# Designing a minibinder against a SnoaL-like protein

A tryptophan, flanked by two leucines, sits in a loop near the start of the target, a SnoaL-like domain-containing protein from Pseudomonadota. The binder is a helical miniprotein of 83 residues.

Target sequence: MKFNDTAPVMTPAGGVPLWLASLAENATLEATVLKRPIEGRADILAVIKHAVSLYEFQHHSYKGTIGDGLYMESYRSQIQGVPIETVVVAHLNEQGETDSVVINHRPLDAALLFSKLMWERVDERFRDCYLTGPEAAAL

Starting binder: SIEALRKLTEDFVASGYKDPDKFRKQLVKIIEEMKGTPEEDPVKDVFMLLQVSPGQLDEALAEAAKNKKLMKAYVEILLVFIN

A model of the two together, with the target as the first chain:
């Protein structure tokens, strides 16, 4: 299935997705590649820094609101030459701050590579959130 | 250079976000000067986070200049990536 890359983008003006720029202080991040949630704006940004550095490019197929305070985006990327696709769903509270984010990756082998590369790069306090190469091999 | 981006951004914060249009113009200029150089790789992370094409960056920052909360959020994101 292919997302329509000409679909209207219903995000606010300015080109920056509100979800990342407007993270609440106590926001939560859940993801395919995370074994447990990450709590707090500062910790989420610290992790996202490394995730963005892995992407060679980011080609969006959708960005927009989907009702009930929910924002969704999807994009194609590559990590070390391996294609990866991402869906982000964010909830915005009544103040327009993002209080909940879910990030999913596909296909599974790219998600496992992403998790391994994140484990290698994140601060030690986040390492147990990600699956290592040996752990993945043992599944 | 990345060091020029860092200094510009830190000076803007130290000023209390004074003159955001000046900050915008200087930021766009530095980023444009880095295109096609070895330093372009760190800049791609900025564009990915801001989710704009290089050609849209100036317009996006001009909108942020009208909104101090949004500009502060952009600057915080920049500092996370360039530090």
């Amino acid at each position: 299935m292919k997302f329509n890359d000409t679909a209207p983008v219903m995000t606010p003006a300015g080109g920056v997705p509100l979800w990342l720029a407007s993270l609440a202080e106590n926001a939560t991040l859940e993801a395919t590649v995370l074994k447990r949630p990450i709590e707090g704006r500062a910790d989420i940004l610290a992790v996202i820094k490394h995730a963005v550095s892995l992407y060679e490019f980011q080609h969006h197929s959708y960005k927009g609101t989907i009702g009930d305070g929910l924002y969704m985006e999807s994009y194609r990327s590559q990590i070390q030459g391996v294609p990866i696709e991402t869906v982000v769903v964010a909830h915005l509270n009544e103040q327009g701050e993002t209080d909940s984010v879910v990030i999913n990756h596909r296909p599974l082998d790219a998600a496992l590579l992403f998790s391994k590369l994140m484990w290698e790069r994140v601060d030690e306090r986040f390492r147990d959130c990600y699956l290592t190469g040996p752990e993945a091999a043992a599944l | 250079s990345i060091e020029a981006l860092r200094k510009l951004t830190e000076d803007f914060v130290a000023s209390g976000y004074k003159d955001p249009d000046k900050f915008r113009k200087q930021l766009v200029k530095i980023i444009e000067e880095m295109k096609g150089t070895p330093e372009e790789d760190p800049v791609k992370d900025v564009f990915m986070l801001l989710q704009v094409s290089p050609g849209q960056l100036d317009e996006a920052l001009a909108e942020a200049a009208k909104n101090k909360k949004l500009m502060k959020a952009y600057v915080e994101i920049l500092l996370v990536f360039i530090n």

All structures here are predictions, and every effect on binding is judged from their computed interface scores rather than measured. Each candidate is made from the working design, the best so far, and compared with it. The starting binder has no reliably predicted position on the target.

## Helix 5 and the start of helix 3

The first candidate, Tyr74Pro, is inferior by the score. Neither version docks with confidence, so contacts cannot explain the difference. Proline lacks the backbone NH needed for helical hydrogen bonding and may distort the binder's helix 5.

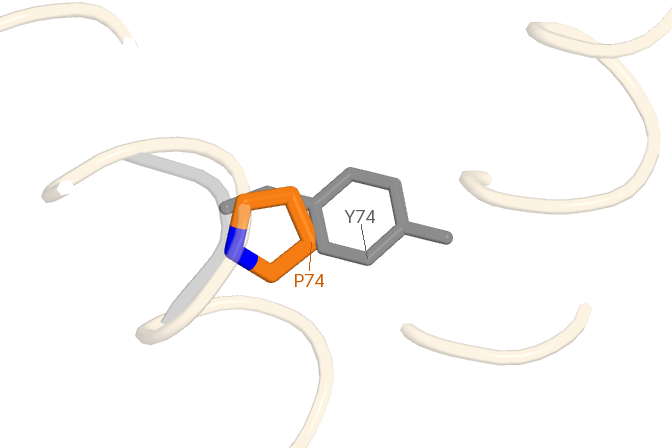
Tyr74Pro, with no target residue near enough to draw; close-ups show the old side chain in gray, the new in orange and target residues in blue. The close-ups each come from a single predicted structure, whose polar contacts are dashed; a bond that most other predictions lack is treated as absent in the text.

Ile77Leu is superior by the score and becomes the working design. A credible complex now emerges, with Leu77 of helix 5 resting against the target's Ala21 and Leu45. Leucine branches farther from the backbone than isoleucine, which probably suits both the helix and this nonpolar patch.

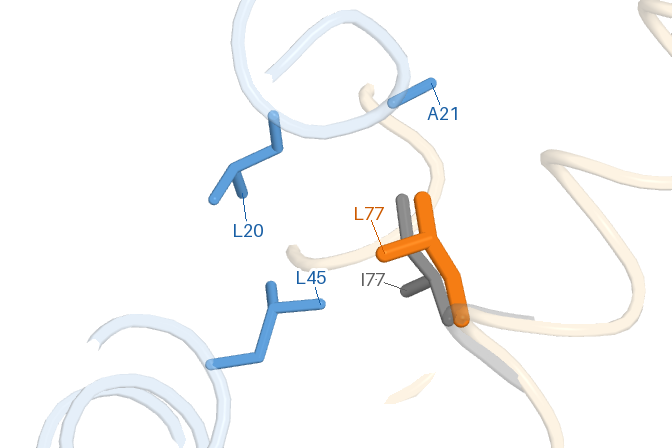
Ile77Leu with target residues Leu20, Ala21 and Leu45.

Pro42Lys + Ile82Thr proves far superior by the score, and both edits are carried forward. Neither position holds a steady contact with the target before or after, but the binder shifts and its Glu76 now lies against the target's Leu45. Removing a proline may regularize helix 3, and threonine makes the end of helix 5 less greasy, though the two effects cannot be separated.

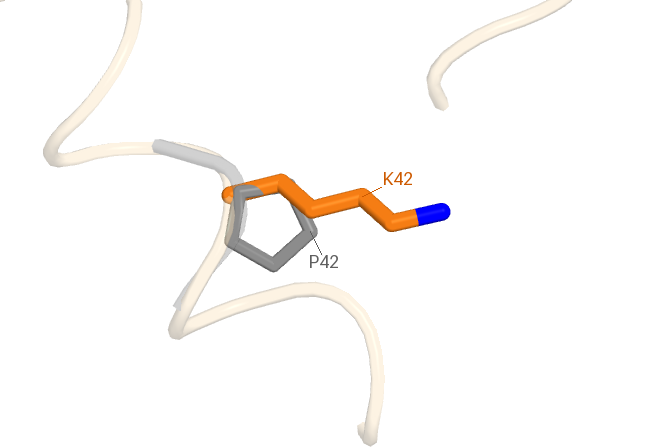
Pro42Lys, with no target residue near enough to draw.

## Helix 3 and the neighboring helices

With Met48Thr + Glu76Gln, the candidate is far inferior by the score, and its placement becomes uncertain. In the working design, Met48 of helix 3 nestles among the target's Val52, Tyr55, Phe57 and Gln58. Glu76 lies against the target's Arg41 and Leu45 and forms a salt bridge with that arginine. Threonine is probably too short to replace methionine, and glutamine lacks the charge for the bridge, so either edit could be responsible.

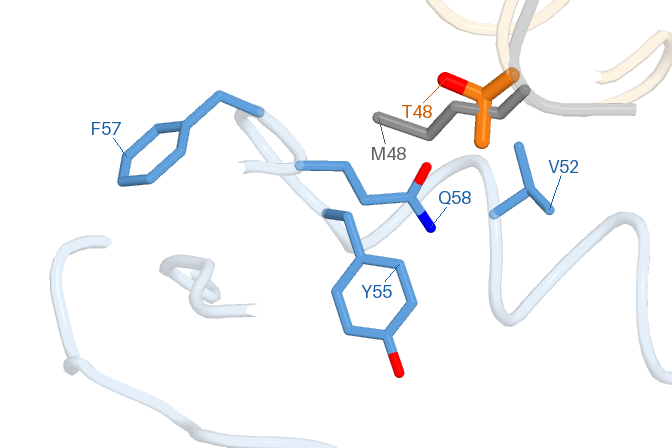
Met48Thr, overlaid on the earlier pose, with target residues Val52, Tyr55, Phe57 and Gln58.

Asp45Pro also comes out far inferior. The binder's Asp45 sits against the target's Val52 and Ser53, whereas the proline version has no dependable docking position. A proline here plausibly disturbs helix 3 just where it meets the target.

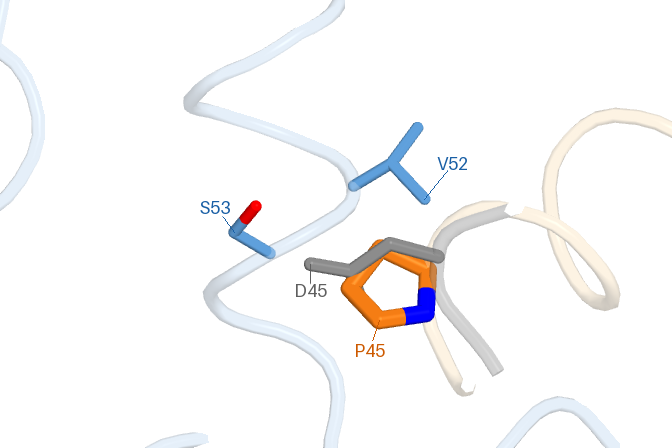
Asp45Pro with target residues Val52 and Ser53.

The score rates Ala64Leu far inferior. Neither side chain at this helix 4 position makes a lasting target contact. Elsewhere, the binder's Asp45 gains a hydrogen bond to the target's Ser53, but Glu76 stops packing against the target's Arg41 and Leu45. The bulkier leucine may act indirectly, by changing how the binder's helices sit together.

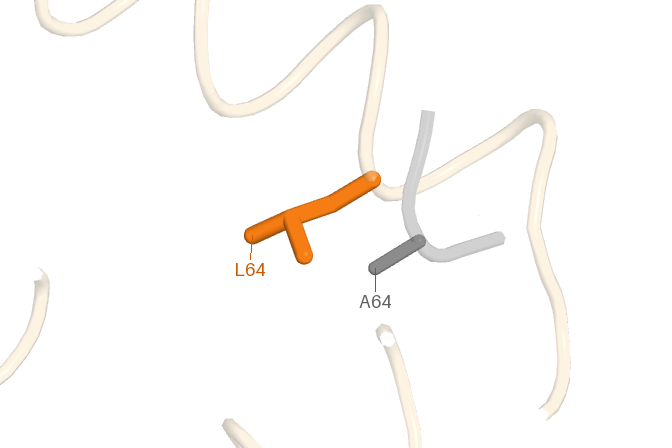
Ala64Leu, with no target residue near enough to draw.

Phe81Tyr is superior by the score and joins the working design. Near the end of helix 5, phenylalanine has no consistent target contact, while tyrosine just grazes the target's Lys49. A hydroxyl may suit this polar edge, but so light a contact explains little.

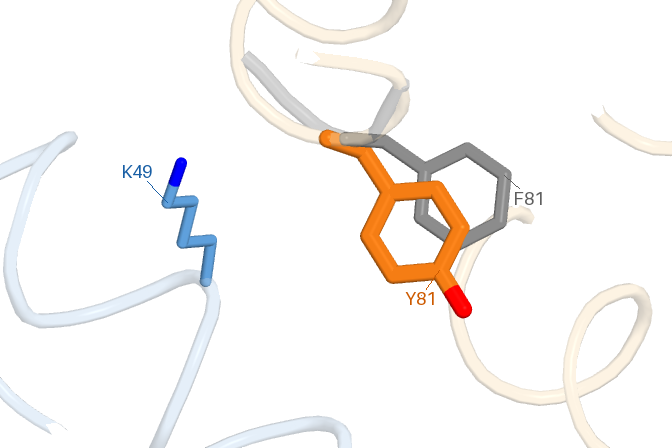
Phe81Tyr with target residue Lys49.

The pair Asp45Leu + Glu63Asn is far inferior, and the complex can no longer be placed reliably. Leucine puts a purely nonpolar side chain where aspartate meets the target's Val52 and Ser53. Glu63, in the binder's helix 4, has no steady contact to lose. That makes position 45 the more obvious suspect, although asparagine could also weaken helix 4.

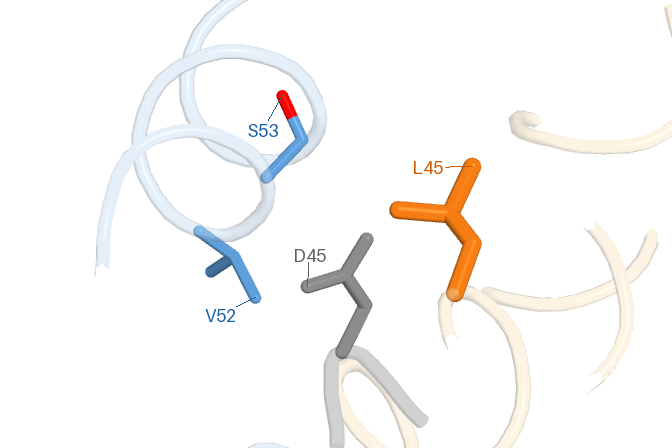
Asp45Leu with target residues Val52 and Ser53.

For Leu49Ile, the result is far inferior by the score. In helix 3, Leu49 rests on the target's Val52, but isoleucine meets the target's Lys49 instead. The binder's Lys44 and Gln51 lose hydrogen bonds to the target backbone at Val52 and Pro17, respectively, and Glu76 no longer packs against the target's Arg41. Gln51 does gain contact with the target's Leu20. Moving a single branch point seems enough to unsettle the wider interface.

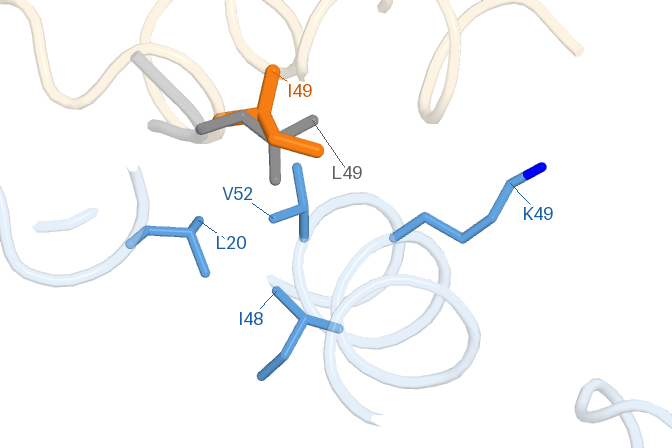
Leu49Ile with target residues Leu20, Ile48, Lys49 and Val52.

## Helix 4 and the rim of the interface

Glu63Gln + Asn83Phe is far inferior by the score, with no convincing docked arrangement. The binder's Glu63 has no regular target partner, and its terminal Asn83 only brushes the target's Lys49. The pair removes a charge and adds an aromatic ring at the chain end, but these sparse contacts do not account for the drop.

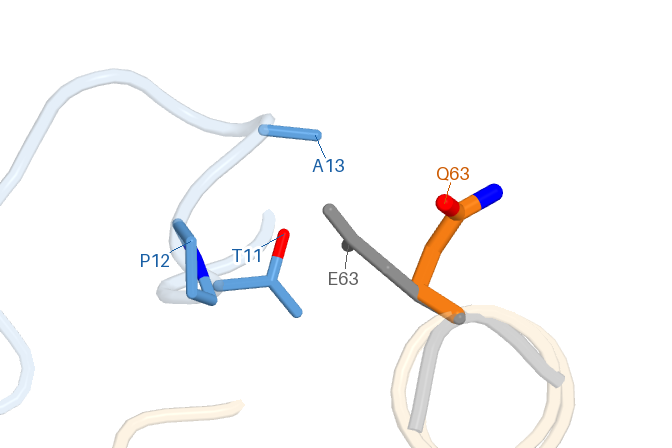
Glu63Gln, overlaid on the earlier pose, with target residues Thr11, Pro12 and Ala13.

Asp45Ser + Glu63Tyr likewise ranks far inferior. Ser45 keeps contact with the target's Val52 and hydrogen-bonds to its backbone, but no longer packs on Ser53, while Tyr63 reaches the target's Pro12. Meanwhile, the binder's Lys44 loses its hydrogen bonds to the target backbone at Val52 and Tyr55, and Gln51 loses its bond to Pro17. The new contacts apparently do not repay these losses.

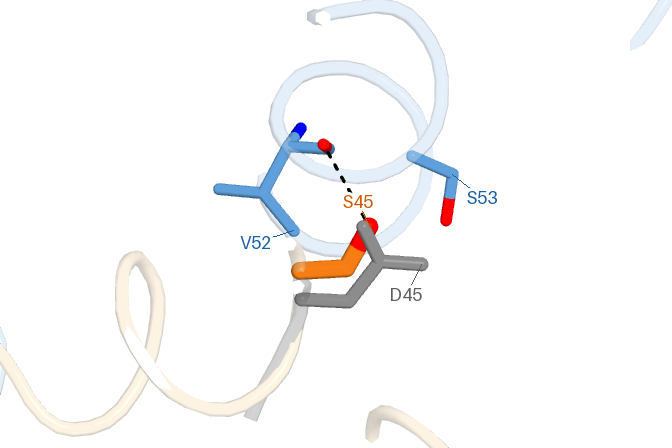
Asp45Ser with target residues Val52 and Ser53.

By the score, Glu63Ala + Lys69Leu is far inferior. Position 63 stays without a steady contact, and leucine gives up the faint touch that Lys69 of helix 5 makes with the target's Glu97. The binder shifts, bringing its Leu77 against the target's Leu20 but breaking the bond from Gln51 to the target's Pro17 backbone. Every candidate lacking Glu63 fares poorly, yet each carries a second edit, so the role of this glutamate is unresolved.

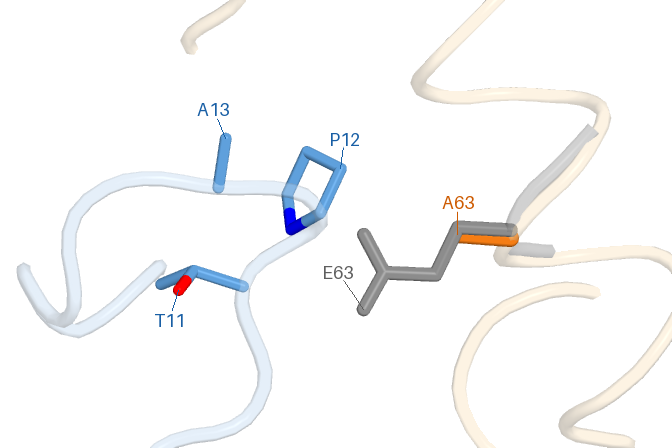
Glu63Ala with target residues Thr11, Pro12 and Ala13.

## The surface around the target's Val52

Met48Lys is far inferior by the score and leaves the binding position unresolved. Lysine is long and flexible like methionine, but would bring a charge into the largely nonpolar patch of the target's Val52, Tyr55 and Phe57. This single edit, consistent with the earlier threonine result, suggests that position 48 needs both reach and hydrophobicity.

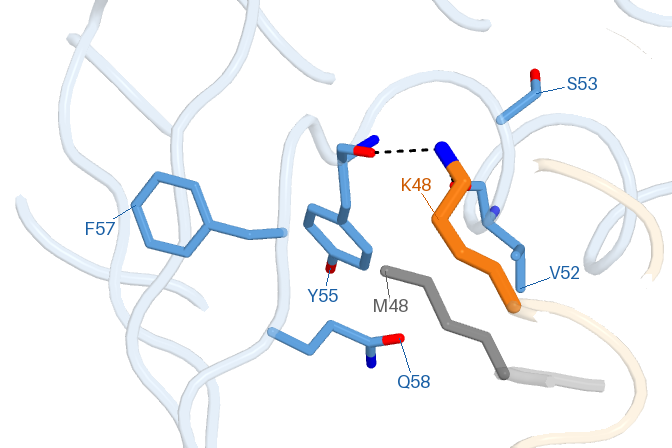
Met48Lys with target residues Val52, Ser53, Tyr55, Phe57 and Gln58.

Asp45Arg turns out far inferior. Arginine retains the packing on the target's Val52 and Ser53 and adds hydrogen bonds to the backbone of Ser53 and Tyr55. However, the binder's Lys44 loses both of its bonds to the target backbone and its contact with the target's Glu56. Arginine may crowd or repel the lysine. Since all four replacements appear in poor candidates, a short, acidic side chain may be what best supports helix 3 and Lys44 here.

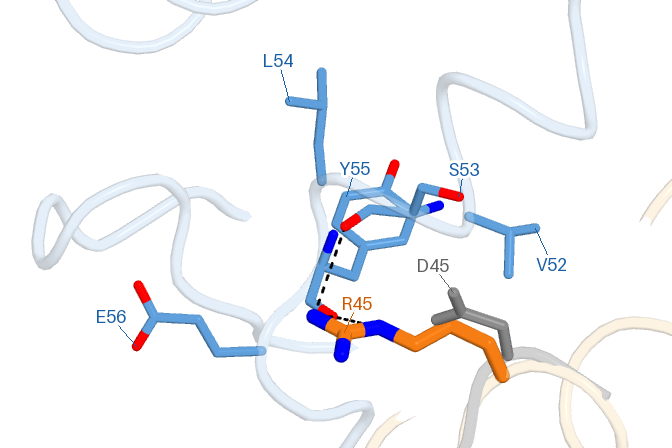
Asp45Arg with target residues Val52, Ser53, Leu54, Tyr55 and Glu56.

## The face of helix 5 and the loop after helix 3

Val80Ala + Asn83Tyr scores as far inferior. The binder's Val80 packs against the target's Leu45 and Lys49, and its backbone hydrogen-bonds to that lysine. Alanine keeps the bond but loses the packing, while Tyr83, like asparagine, only skims the lysine. The lost nonpolar contact is the likelier cause, though it is not tested alone.

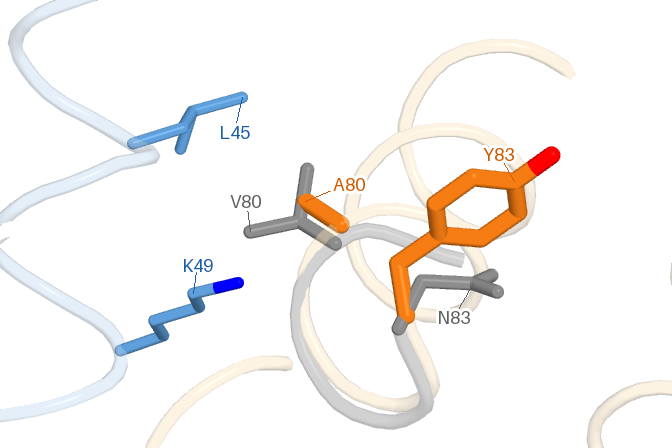
Val80Ala + Asn83Tyr with target residues Leu45 and Lys49.

The candidate Glu59Gln + Ala73Pro is far inferior by the score and cannot be positioned with confidence. Glu59 of helix 4 has no persistent target contact, whereas the binder's Ala73 sits against the target's Ala21. Proline may bend helix 5 at this close approach, although the lost charge could contribute too.

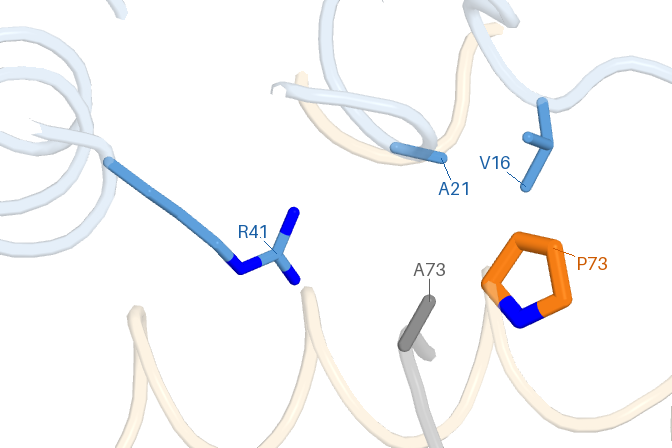
Ala73Pro with target residues Val16, Ala21 and Arg41.

Gln51Ile + Leu77Phe is far inferior as well, again without a trustworthy docking position. Gln51, in the binder's loop after helix 3, packs against the target's Met10 and Leu18 and hydrogen-bonds to the backbone of Pro17, Trp19 and Leu20. An isoleucine side chain cannot make such bonds. Phenylalanine may also be too bulky for the spot that Leu77 fills beside the target's Ala21 and Leu45, so the blame cannot be divided.

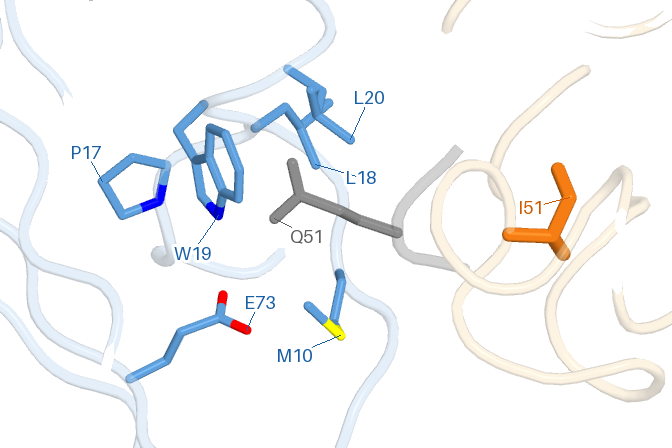
Gln51Ile, overlaid on the earlier pose, with target residues Met10, Pro17, Leu18, Trp19, Leu20 and Glu73.

## What the target asks of a binder

The best design carries Pro42Lys + Ile77Leu + Phe81Tyr + Ile82Thr. It is far superior to the start by the score, and its interface is confidently predicted.

Final binder: SIEALRKLTEDFVASGYKDPDKFRKQLVKIIEEMKGTPEEDKVKDVFMLLQVSPGQLDEALAEAAKNKKLMKAYVELLLVYTN

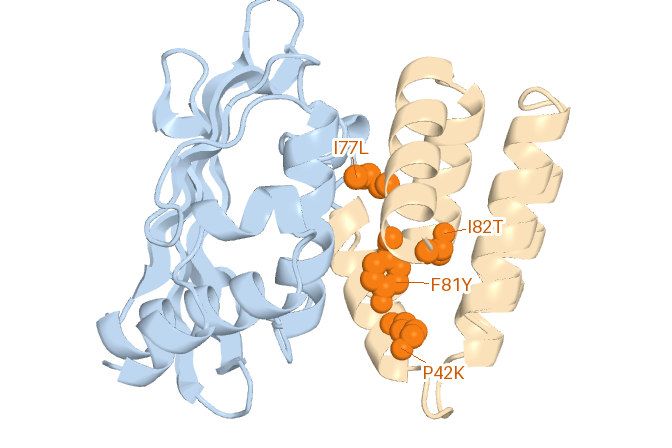
The final complex, with the target in pale blue, the binder in pale orange and side chains that differ from the start as orange spheres.

On the binder's helix 3, the predictions favor a long, nonpolar Met48 against the target's Val52, Tyr55 and Phe57, with Leu49 and a short, acidic Asp45 also meeting Val52. Lys44 supplies hydrogen bonds to the target backbone, and Gln51 does the same at the tryptophan loop. Several inferior candidates lose some of these bonds.

On helix 5, the favored design sets a small Ala73 and a leucine at 77 against the target's Ala21, Tyr74 against Leu18, and Val80 against Leu45 and Lys49. Acidic Glu76 pairs with the target's Arg41, and tyrosine is preferred to phenylalanine at 81. The evidence for binder positions 51, 73, 76 and 80 rests on contacts and paired edits.

The predictions argue against prolines within the contacting helices, positive charge at binder positions 45 and 48, isoleucine at 49 or 77, and leucine at 64. They also disfavor gaining a new contact at the expense of the existing hydrogen bonds to the target's backbone.